# Designing an antibody Fv against ThiS

Target, the thiamine biosynthesis protein ThiS: MNPPVDTSTHTPAHAPVTVSVNGEPREVAPGTALDALVGTLTEAHSGVAAALNETVVPRAQWPLTPLAEGDRVEVLTAVQGG

Starting Fv: VH: QVQLQESGPGLVKPSETLSLTCTVSGGSISGLNYRWGWIRQPPGKGLEWIGSINYSGSTKYNPSLKSRVTISVDTSKNQFSLKMNSMTAADTAVYYCARIRRVIVGGDGGSLVRKLNYWGQGTLVTVSS VL: QSALTQPPSVSGAPGQRVAISCTGSSANIGARNNVHWYQQLPRTAPKLLIYGNNYRASGVPDRFSGSQSGTSASLVITGLQPEDEADYFCQSYDSSSRRLVFGTGTKVTVL

Predicted starting complex, target first:
């Protein structure tokens, strides 16, 4: 009698992804995109900009930008330079 | 218009703790786009970033100084402060506070910048017996 | 040791051009972190001159310009004036140590 192979309950656990948000560490689920992360910080639909690893990500691309281990996210109010 | 002013003692004895306060006027210390920094300059020498803090208390420190530096913020007084332990003659410098502003330049696909657009006038701190 | 390297001094006659280099590494300027420039007149606080590699701060004459390439940046002053005699510092962000870094400083002398 062979013991059953236990493959049904152990999908490999997705390791959490650690990013920084405005300098603070934050864990997110694997596959989390930038729009979801920004949504946890603000409900504003306009006047908010985001940068990933120092590069501005256009808002239309936020849902298409998955986060990876060690990514640095900066969220700021969009103001004219100066 | 925003102004920053350092205050604290100009003379510190060796091994003692430096305590400086920066008072912000003409604008609020609270803001998503700002960090508040301390920079020092030994006489005749260059600028050294000590560390910074945001309004929620998140700090970043120069690794070479981290073991003896504490930066704090008091949003109700519109102030932030520096404590530096174990002062030596090598710590004699003009100490500046500054506002670090995060700004996006270049539009989509552009860059995040961190610029120091307002500085205090500086306060000389001498470490001497 | 995360300072950006600048020449200790440069000089020029009035009306001439001087250039100040700022050399970093792949962890700062080479990581697409912008370079900012500060002018420090004697016994005064630094004043923002150029930000984001090549944008002039408000009130800065167009004879000041900045550029960045690879791991280095440059500040150029054309039409050098006596009032340009000052110390100049570059500054960037170091991504590996997550801190602001300043250049070693350059004294500009107007002959």
């Amino acid at each position: 009698m062979n013991p059953p192979v236990d493959t049904s309950t152990h999908t490999p656990a997705h390791a959490p992804v650690t990013v920084s948000v405005n300098g603070e560490p934050r864990e997110v689920a694997p596959g989390t995109a930038l729009d979801a992360l920004v949504g946890t910080l603000t409900e504003a639909h306009s006047g908010v900009a985001a940068a990933l690893n120092e590069t501005v990500v256009p808002r239309a691309q936020w849902p298409l930008t998955p986060l990876a281990e060690g990514d640095r996210v900066e969220v700021l109010t969009a103001v004219q330079g100066g | 218009q925003v102004q920053l002013q350092e205050s604290g003692p100009g003379l510190v004895k060796p091994s003692e703790t430096l305590s400086l306060t920066c008072t912000v006027s003409g604008g609020s210390i609270s803001g998503l786009n700002y960090r508040w920094g301390w920079i020092r300059q030994p006489p005749g020498k260059g600028l050294e970033w000590i560390g910074s803090i945001n309004y929620s208390g998140s700090t970043k420190y120069n690794p070479s100084l981290k073991s003896r530096v504490t930066i704090s913020v008091d949003t109700s007084k519109n102030q932030f402060s520096l404590k530096m332990n174990s002062m030596t003659a090598a710590d004699t410098a003009v100490y500046y506070c500054a506002r670090i502003r995060r700004v996006i330049v270049g539009g989509d696909g552009g860059s995040l910048v961190r610029k120091l657009n307002y500085w205090g006038q500086g306060t000389l701190v001498t470490v001497s017996s | 040791q995360s300072a950006l390297t600048q020449p200790p001094s440069v000089s020029g006659a009035p009306g001439q051009r001087v250039a100040i280099s700022c050399t970093g590494s792949s962890a700062n300027i080479g990581a697409r972190n912008n370079v900012h420039w500060y002018q420090q007149l004697p016994r005064t606080a630094p004043k923002l001159l150029i930000y984001g590699n090549n944008y002039r701060a408000s009130g800065v004459p167009d004879r000041f310009s900045g550029s960045q390439s690879g791991t280095s940046a440059s500040l150029v002053i054309t039409g050098l004036q006596p009032e340009d005699e000052a110390d100049y510092f570059c500054q960037s962000y170091d991504s590996s140590s997550r801190r602001l870094v300043f250049g070693t400083g350059t004294k500009v002398t107007v002959l």

Binder residues carry the prefix H: for the heavy chain or L: for the light chain, and target residues have none. Numbering is sequential along each chain. All structures and binding effects described here are computed, not measured.

The site centers on the target strand E74–T77, with N22 and E24 on one side and the loop N53–V56 on the other. Hydrophobic residues, notably V56 and L76, lie among the acidic E24, E54 and E74. The starting Fv meets this surface mainly through CDR-H3, with further contacts from CDR-H1, CDR-H2 and CDR-L3. Each round is compared with the reference, the best design so far.

## The CDR-H3 loop

Round 1 combines H:G110Y, H:R114K and L:S95Y, and the predicted verdict is reduced binding. In the reference, H:G110 forms a backbone hydrogen bond with V56, H:R114 makes salt bridges to E54 and E74, and L:S95 grazes E54 and R72. The variant has no reliable pose. Tyrosine may crowd the glycine's position, and lysine cannot spread its charge as arginine does, but the effects cannot be separated.

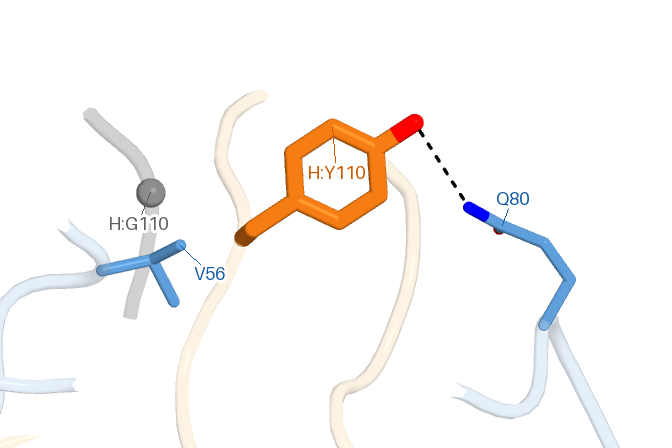
H:G110Y near V56 and Q80, with the old side chain in gray, the new one in orange and target residues in blue. These views use one predicted model apiece and draw its polar contacts as dashes; the text goes by what most predictions agree on, which may be fewer bonds.

Under the round 2 changes, H:R101M, H:G109F and H:L112W, the interface is expected to become weaker. H:R101 originally bonds to the backbone of Q80, and H:G109 to that of V56. H:L112 rests against E74 and L76 while its backbone pairs with E54. The variant cannot be placed with confidence, perhaps because the aromatic rings are too bulky for a closely fitted loop.

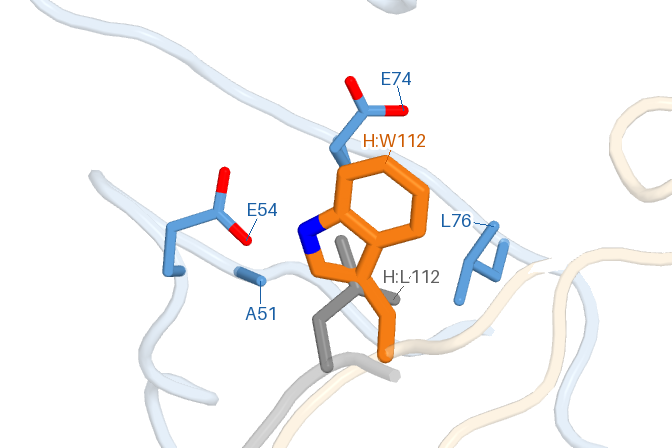
H:L112W with A51, E54, E74 and L76.

Binding after H:L112N and L:N33K, in round 3, is predicted to be weaker. Asparagine puts a polar amide where leucine covered L76, while lysine replaces a CDR-L1 residue that only brushes E54. No dependable pose emerges. Losing hydrophobic contact is a plausible cause, though the lysine may contribute.

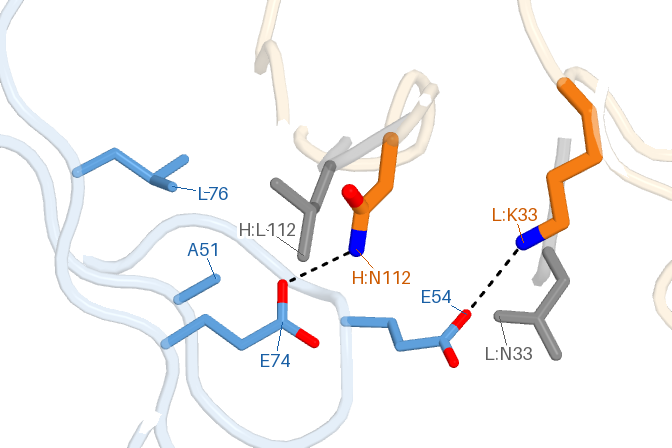
H:L112N and L:N33K with A51, E54, E74 and L76.

The computed verdict on round 4, H:G110R with H:L112V, is reduced binding. Valine remains hydrophobic but may be too short to reach E74 and L76 as leucine does. Arginine adds a long side chain where the glycine backbone meets V56. The placement is again uncertain, and either change could be responsible.

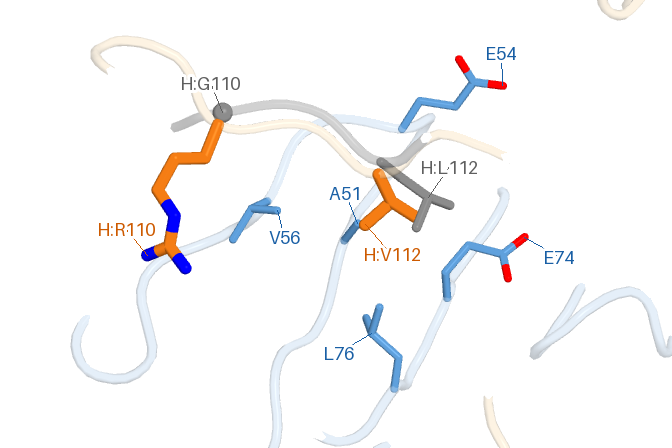
H:L112V and H:G110R with A51, E54, V56, E74 and L76.

Under H:L112N, H:R114K and L:N33Y, in round 5, the modelled interface becomes weaker. These changes affect the packing on L76, the salt bridges to E54 and E74, and a marginal contact with E54. With no trustworthy pose, new contacts cannot be read. The starting design remains the reference.

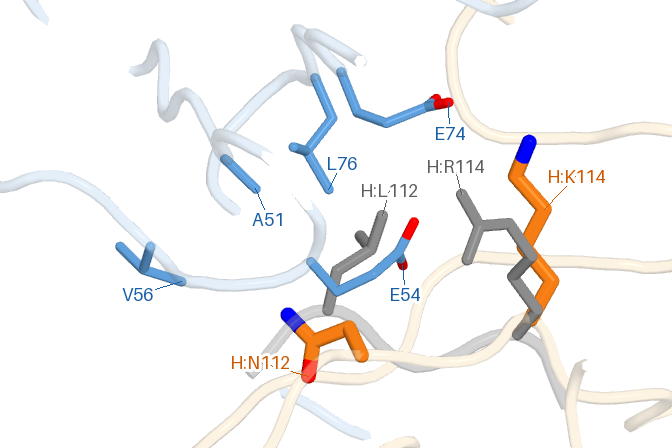
H:L112N and H:R114K, superimposed on the reference pose, with A51, E54, V56, E74 and L76.

## The contacts around N22, E24 and E54

Round 6 introduces H:R35Y, H:S56R and H:V103R, and predicted binding is stronger. H:R35 scarcely reaches N22, whereas H:Y35 forms a hydrogen bond to its backbone. H:S56 has no stable contact, but the longer, positive H:R56 makes a salt bridge with E24. H:R103 gives up valine's packing on G81 and only skims L76.

Elsewhere, H:L112 loses its backbone bond to E54, and L:R98 comes near the like-charged R72. The new polar contacts probably outweigh these costs, although no single change can be credited. All three are carried forward.

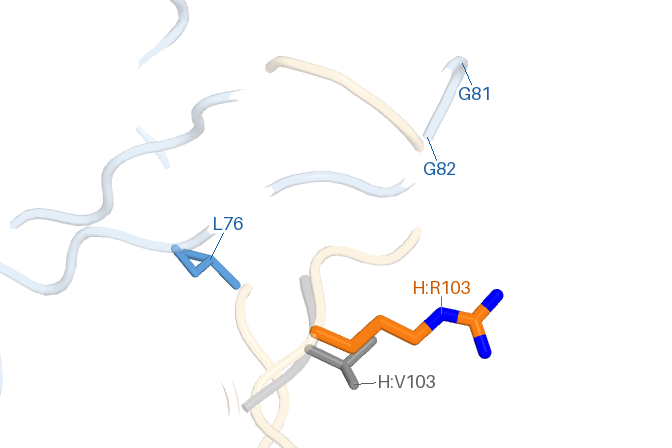
H:V103R with L76, G81 and G82.

The predicted verdict on L:S95R, in round 7, is greatly improved binding. Serine makes only glancing contact with E54 and R72. Arginine lies against E54 and donates a hydrogen bond to its backbone, so its reach and donor groups probably matter, with its charge also suiting this acidic patch. H:R56 gains packing on E24, while H:R114 loses its salt bridge to E74. The gain belongs to this one change, which joins the reference.

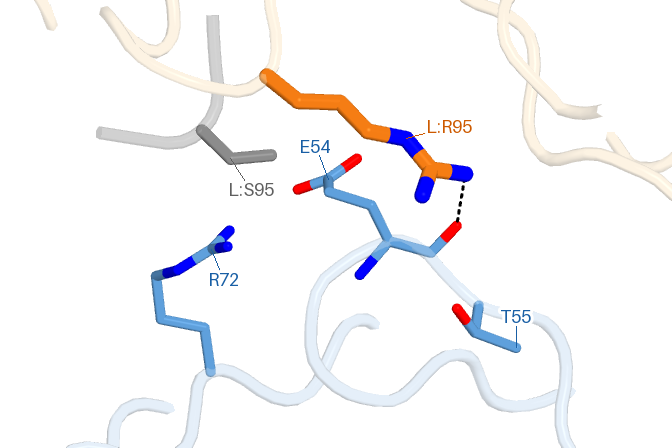
L:S95R with E54, T55 and R72.

Under H:N33D and H:N54Y, in round 8, the interface is predicted to become stronger. H:D33 keeps asparagine's hydrogen bonds to the backbone and side chain of T77, and its packing shifts from L76 to T77. H:N54 bonds to the backbone of N22, while the larger H:Y54 both bonds to N22 and lies against it. H:Y35 gains a hydrogen bond to E74, and H:S58 switches its backbone partner from G23 to N22. A closer fit at T77 and N22 may explain the result. Both changes are kept.

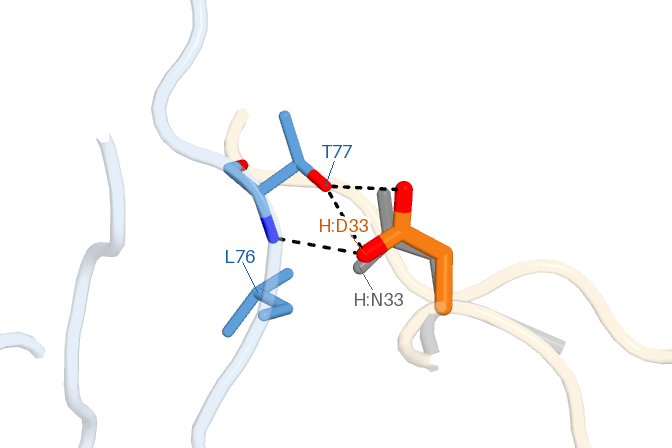
H:N33D with L76 and T77.

## CDR-H3 and the neighboring light-chain loops

Binding after H:G110P, in round 9, is predicted to be far weaker. By now H:G110 hardly touches V56, yet replacing it leaves no credible pose. Glycine permits backbone angles that other residues disfavor, whereas proline restricts the backbone and removes its NH. A need for glycine's flexibility or small size would also fit the tyrosine and arginine variants.

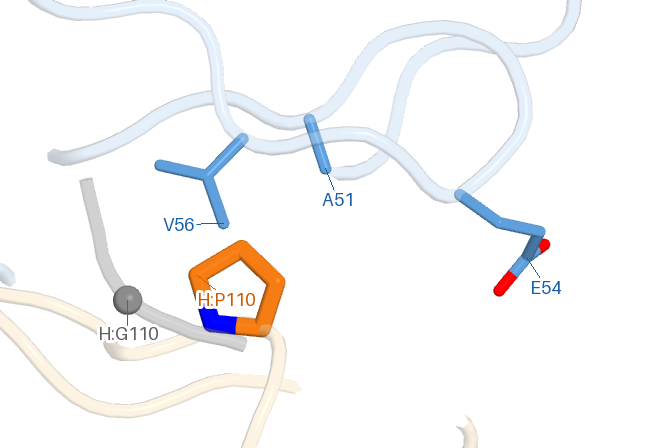
H:G110P, superimposed on the reference pose, with A51, E54 and V56.

The computed verdict on L:R99A, in round 10, is essentially unchanged binding. Neither residue makes lasting contact with the target. The bond from H:Y35 to E74 disappears without evident cost, and the reference stays.

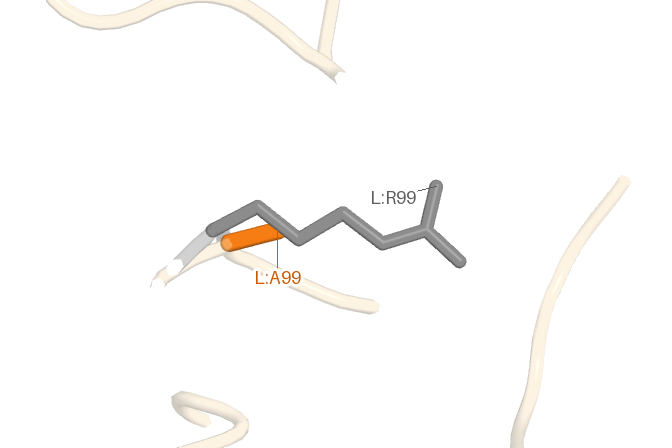
L:R99A, with no target residue close enough to be drawn.

Under H:G110P, L:I29S and L:D94G, in round 11, the modelled interface becomes much weaker. Neither light-chain position has a steady contact in the reference, and the variant has no convincing pose. The proline alone does comparable damage in round 9, so little can be learned about its companions.

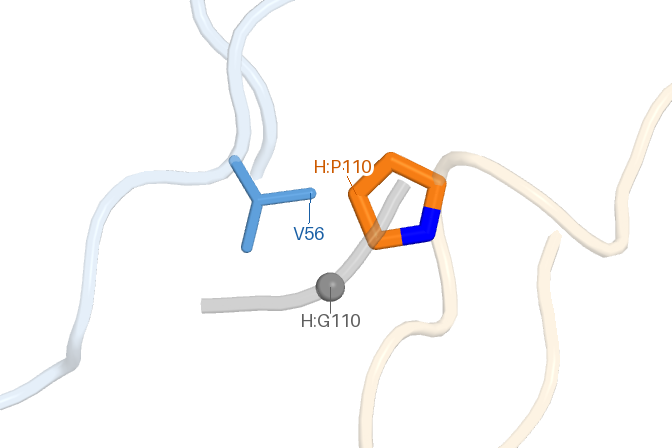
H:G110P, superimposed on the reference pose, with V56.

## CDR-H1 against V75 and L76

Binding after H:L32I and H:S111T, in round 12, is predicted to be about the same. H:L32 packs against E43, V75 and L76. Isoleucine, equally large but branched nearer the backbone, keeps E43 and L76 and loses V75. Threonine at H:111 grazes V56 just as serine does. Neither change is adopted.

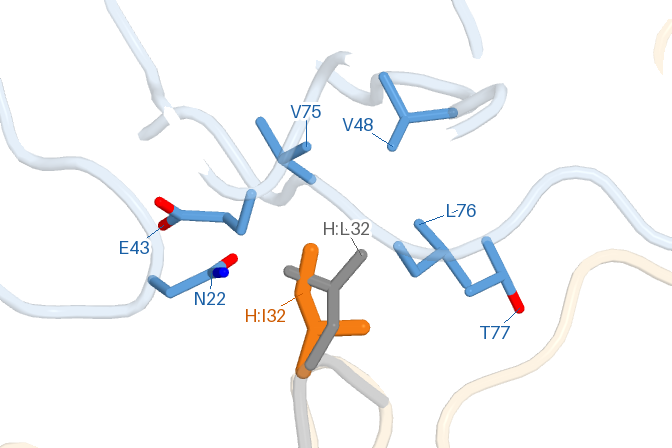
H:L32I with N22, E43, V48, V75, L76 and T77.

The predicted verdict on round 13, H:L32I with H:G110P, is sharply reduced binding. The changes affect the packing around L76 and the loop beside V56, and no reliable pose results. Since isoleucine is tolerated in round 12, proline is the likely cause.

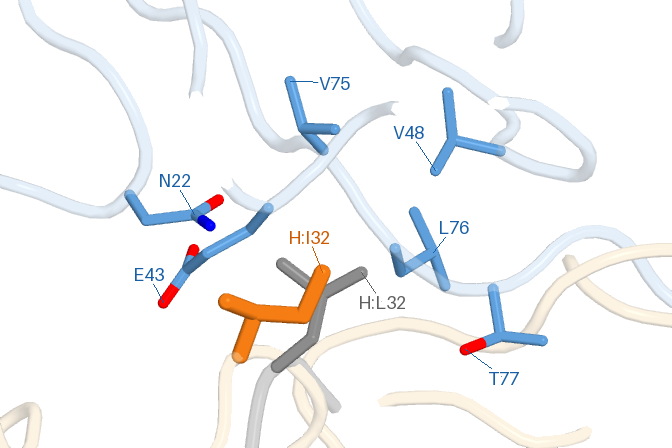
H:L32I, superimposed on the reference pose, with N22, E43, V48, V75, L76 and T77.

Under H:L32I and L:I29S, in round 14, the interface is expected to be neither stronger nor weaker. H:I32 again covers E43 and L76 without V75, and L:29 has no stable contact as either residue. L:R95 moves its backbone bond from E54 to N53, suggesting some freedom in how it engages that loop, and H:Y35 loses its bond to E74. The reference is retained.

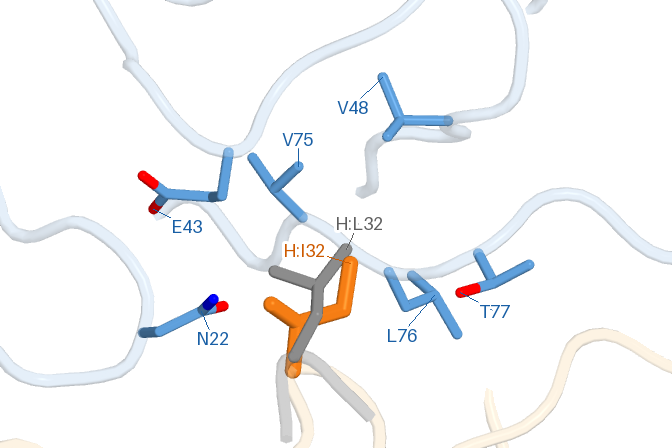
H:L32I with N22, E43, V48, V75, L76 and T77.

Round 15 combines H:L32I, H:R101E and H:N117D, and computed binding is about the same. The isoleucine packs as before, and H:Y35 again releases E74. H:R101 no longer holds its original bond to Q80, and neither it nor H:N117 engages the target steadily, before or after replacement. This may be why added negative charge is tolerated against an acidic site. None of the changes is kept.

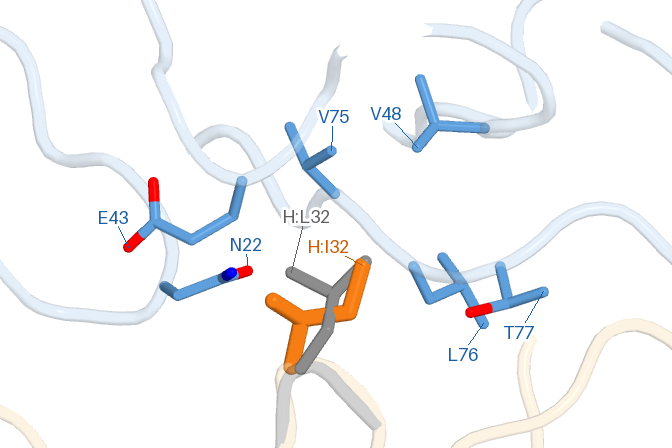
H:L32I with N22, E43, V48, V75, L76 and T77.

## The light-chain loops and the T77 contact

The predicted verdict on L:A57P, in round 16, is unchanged binding. This CDR-L2 position makes no persistent contact as alanine or proline, so the backbone restriction apparently leaves the interface alone. The reference stands.

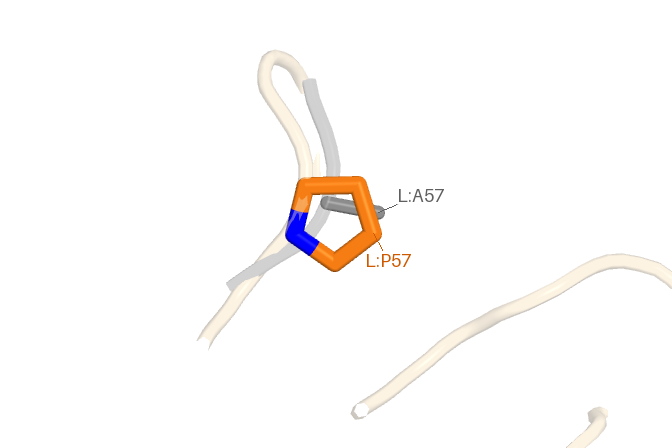
L:A57P, with no target residue close enough to be drawn.

Under L:S97V, in round 17, the modelled interface is neither stronger nor weaker. Although close to L:R95 in sequence, neither serine nor valine finds a steady partner on the target. The change is not carried forward.

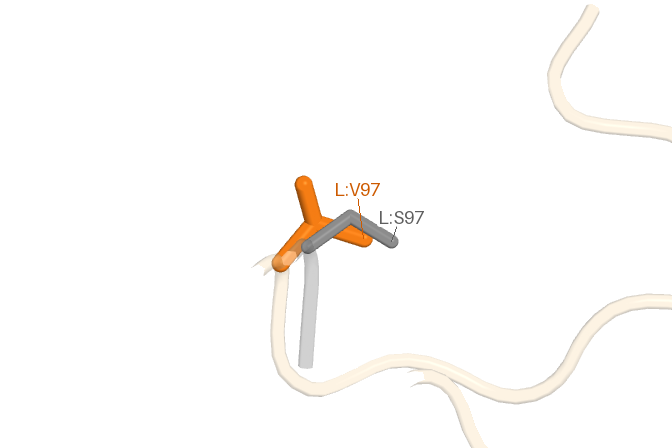
L:S97V, with no target residue close enough to be drawn.

Binding after H:D33N, in round 18, is predicted to be weaker. Asparagine preserves the hydrogen bonds to T77 but loses the packing against it, and a new bond from H:R103 to Q80 does not compensate. This reversal isolates one change from round 8 and shows that aspartate is favored in this setting. Its carboxylate may accept hydrogen bonds from T77 more strongly than an amide does, so H:D33 stays.

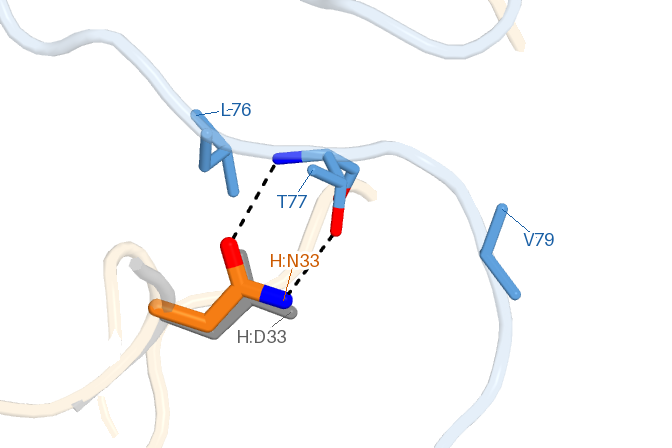
H:D33N with L76, T77 and V79.

## What ThiS asks of a binder

The best design is the one from round 8, carrying H:N33D, H:R35Y, H:N54Y, H:S56R, H:V103R and L:S95R. Its interface is modelled with confidence, and its predicted binding is far stronger than that of the start.

Final Fv: VH: QVQLQESGPGLVKPSETLSLTCTVSGGSISGLDYYWGWIRQPPGKGLEWIGSIYYRGSTKYNPSLKSRVTISVDTSKNQFSLKMNSMTAADTAVYYCARIRRRIVGGDGGSLVRKLNYWGQGTLVTVSS VL: QSALTQPPSVSGAPGQRVAISCTGSSANIGARNNVHWYQQLPRTAPKLLIYGNNYRASGVPDRFSGSQSGTSASLVITGLQPEDEADYFCQSYDRSSRRLVFGTGTKVTVL

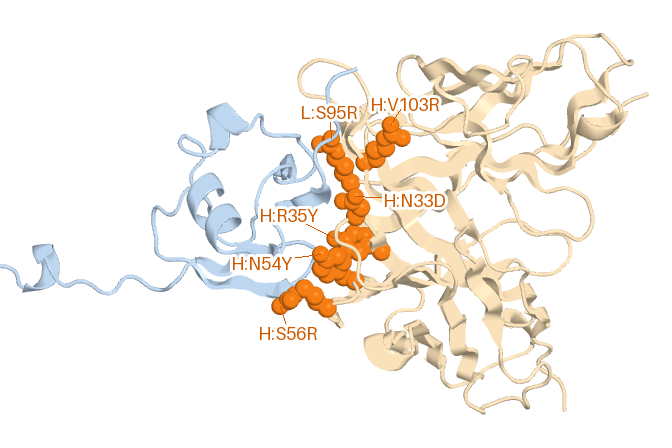
The final complex, with the target in pale blue, the binder in pale orange and the side chains that differ from the start as orange spheres.

The predictions favor aliphatic side chains over L76, supplied by H:L32, H:I104 and H:L112. Isoleucine serves about as well at H:32. Every variant replacing H:L112 fares worse, though always alongside other changes.

Around this center, they favor arginines facing the acidic residues: H:R56 at E24, H:R102 at E74, and H:R114 and L:R95 at E54. L:R95 has the clearest individual support. T77 prefers aspartate to asparagine at H:33, and N22 accommodates tyrosine at H:54, whose separate contribution is untested.

The predictions argue for keeping glycine at H:110 and, above all, avoiding proline there. They also suggest caution with bulky residues at H:109 and lysine at H:114. Changes at positions without steady contact, such as L:57, L:97 and L:99, offer no predicted gain.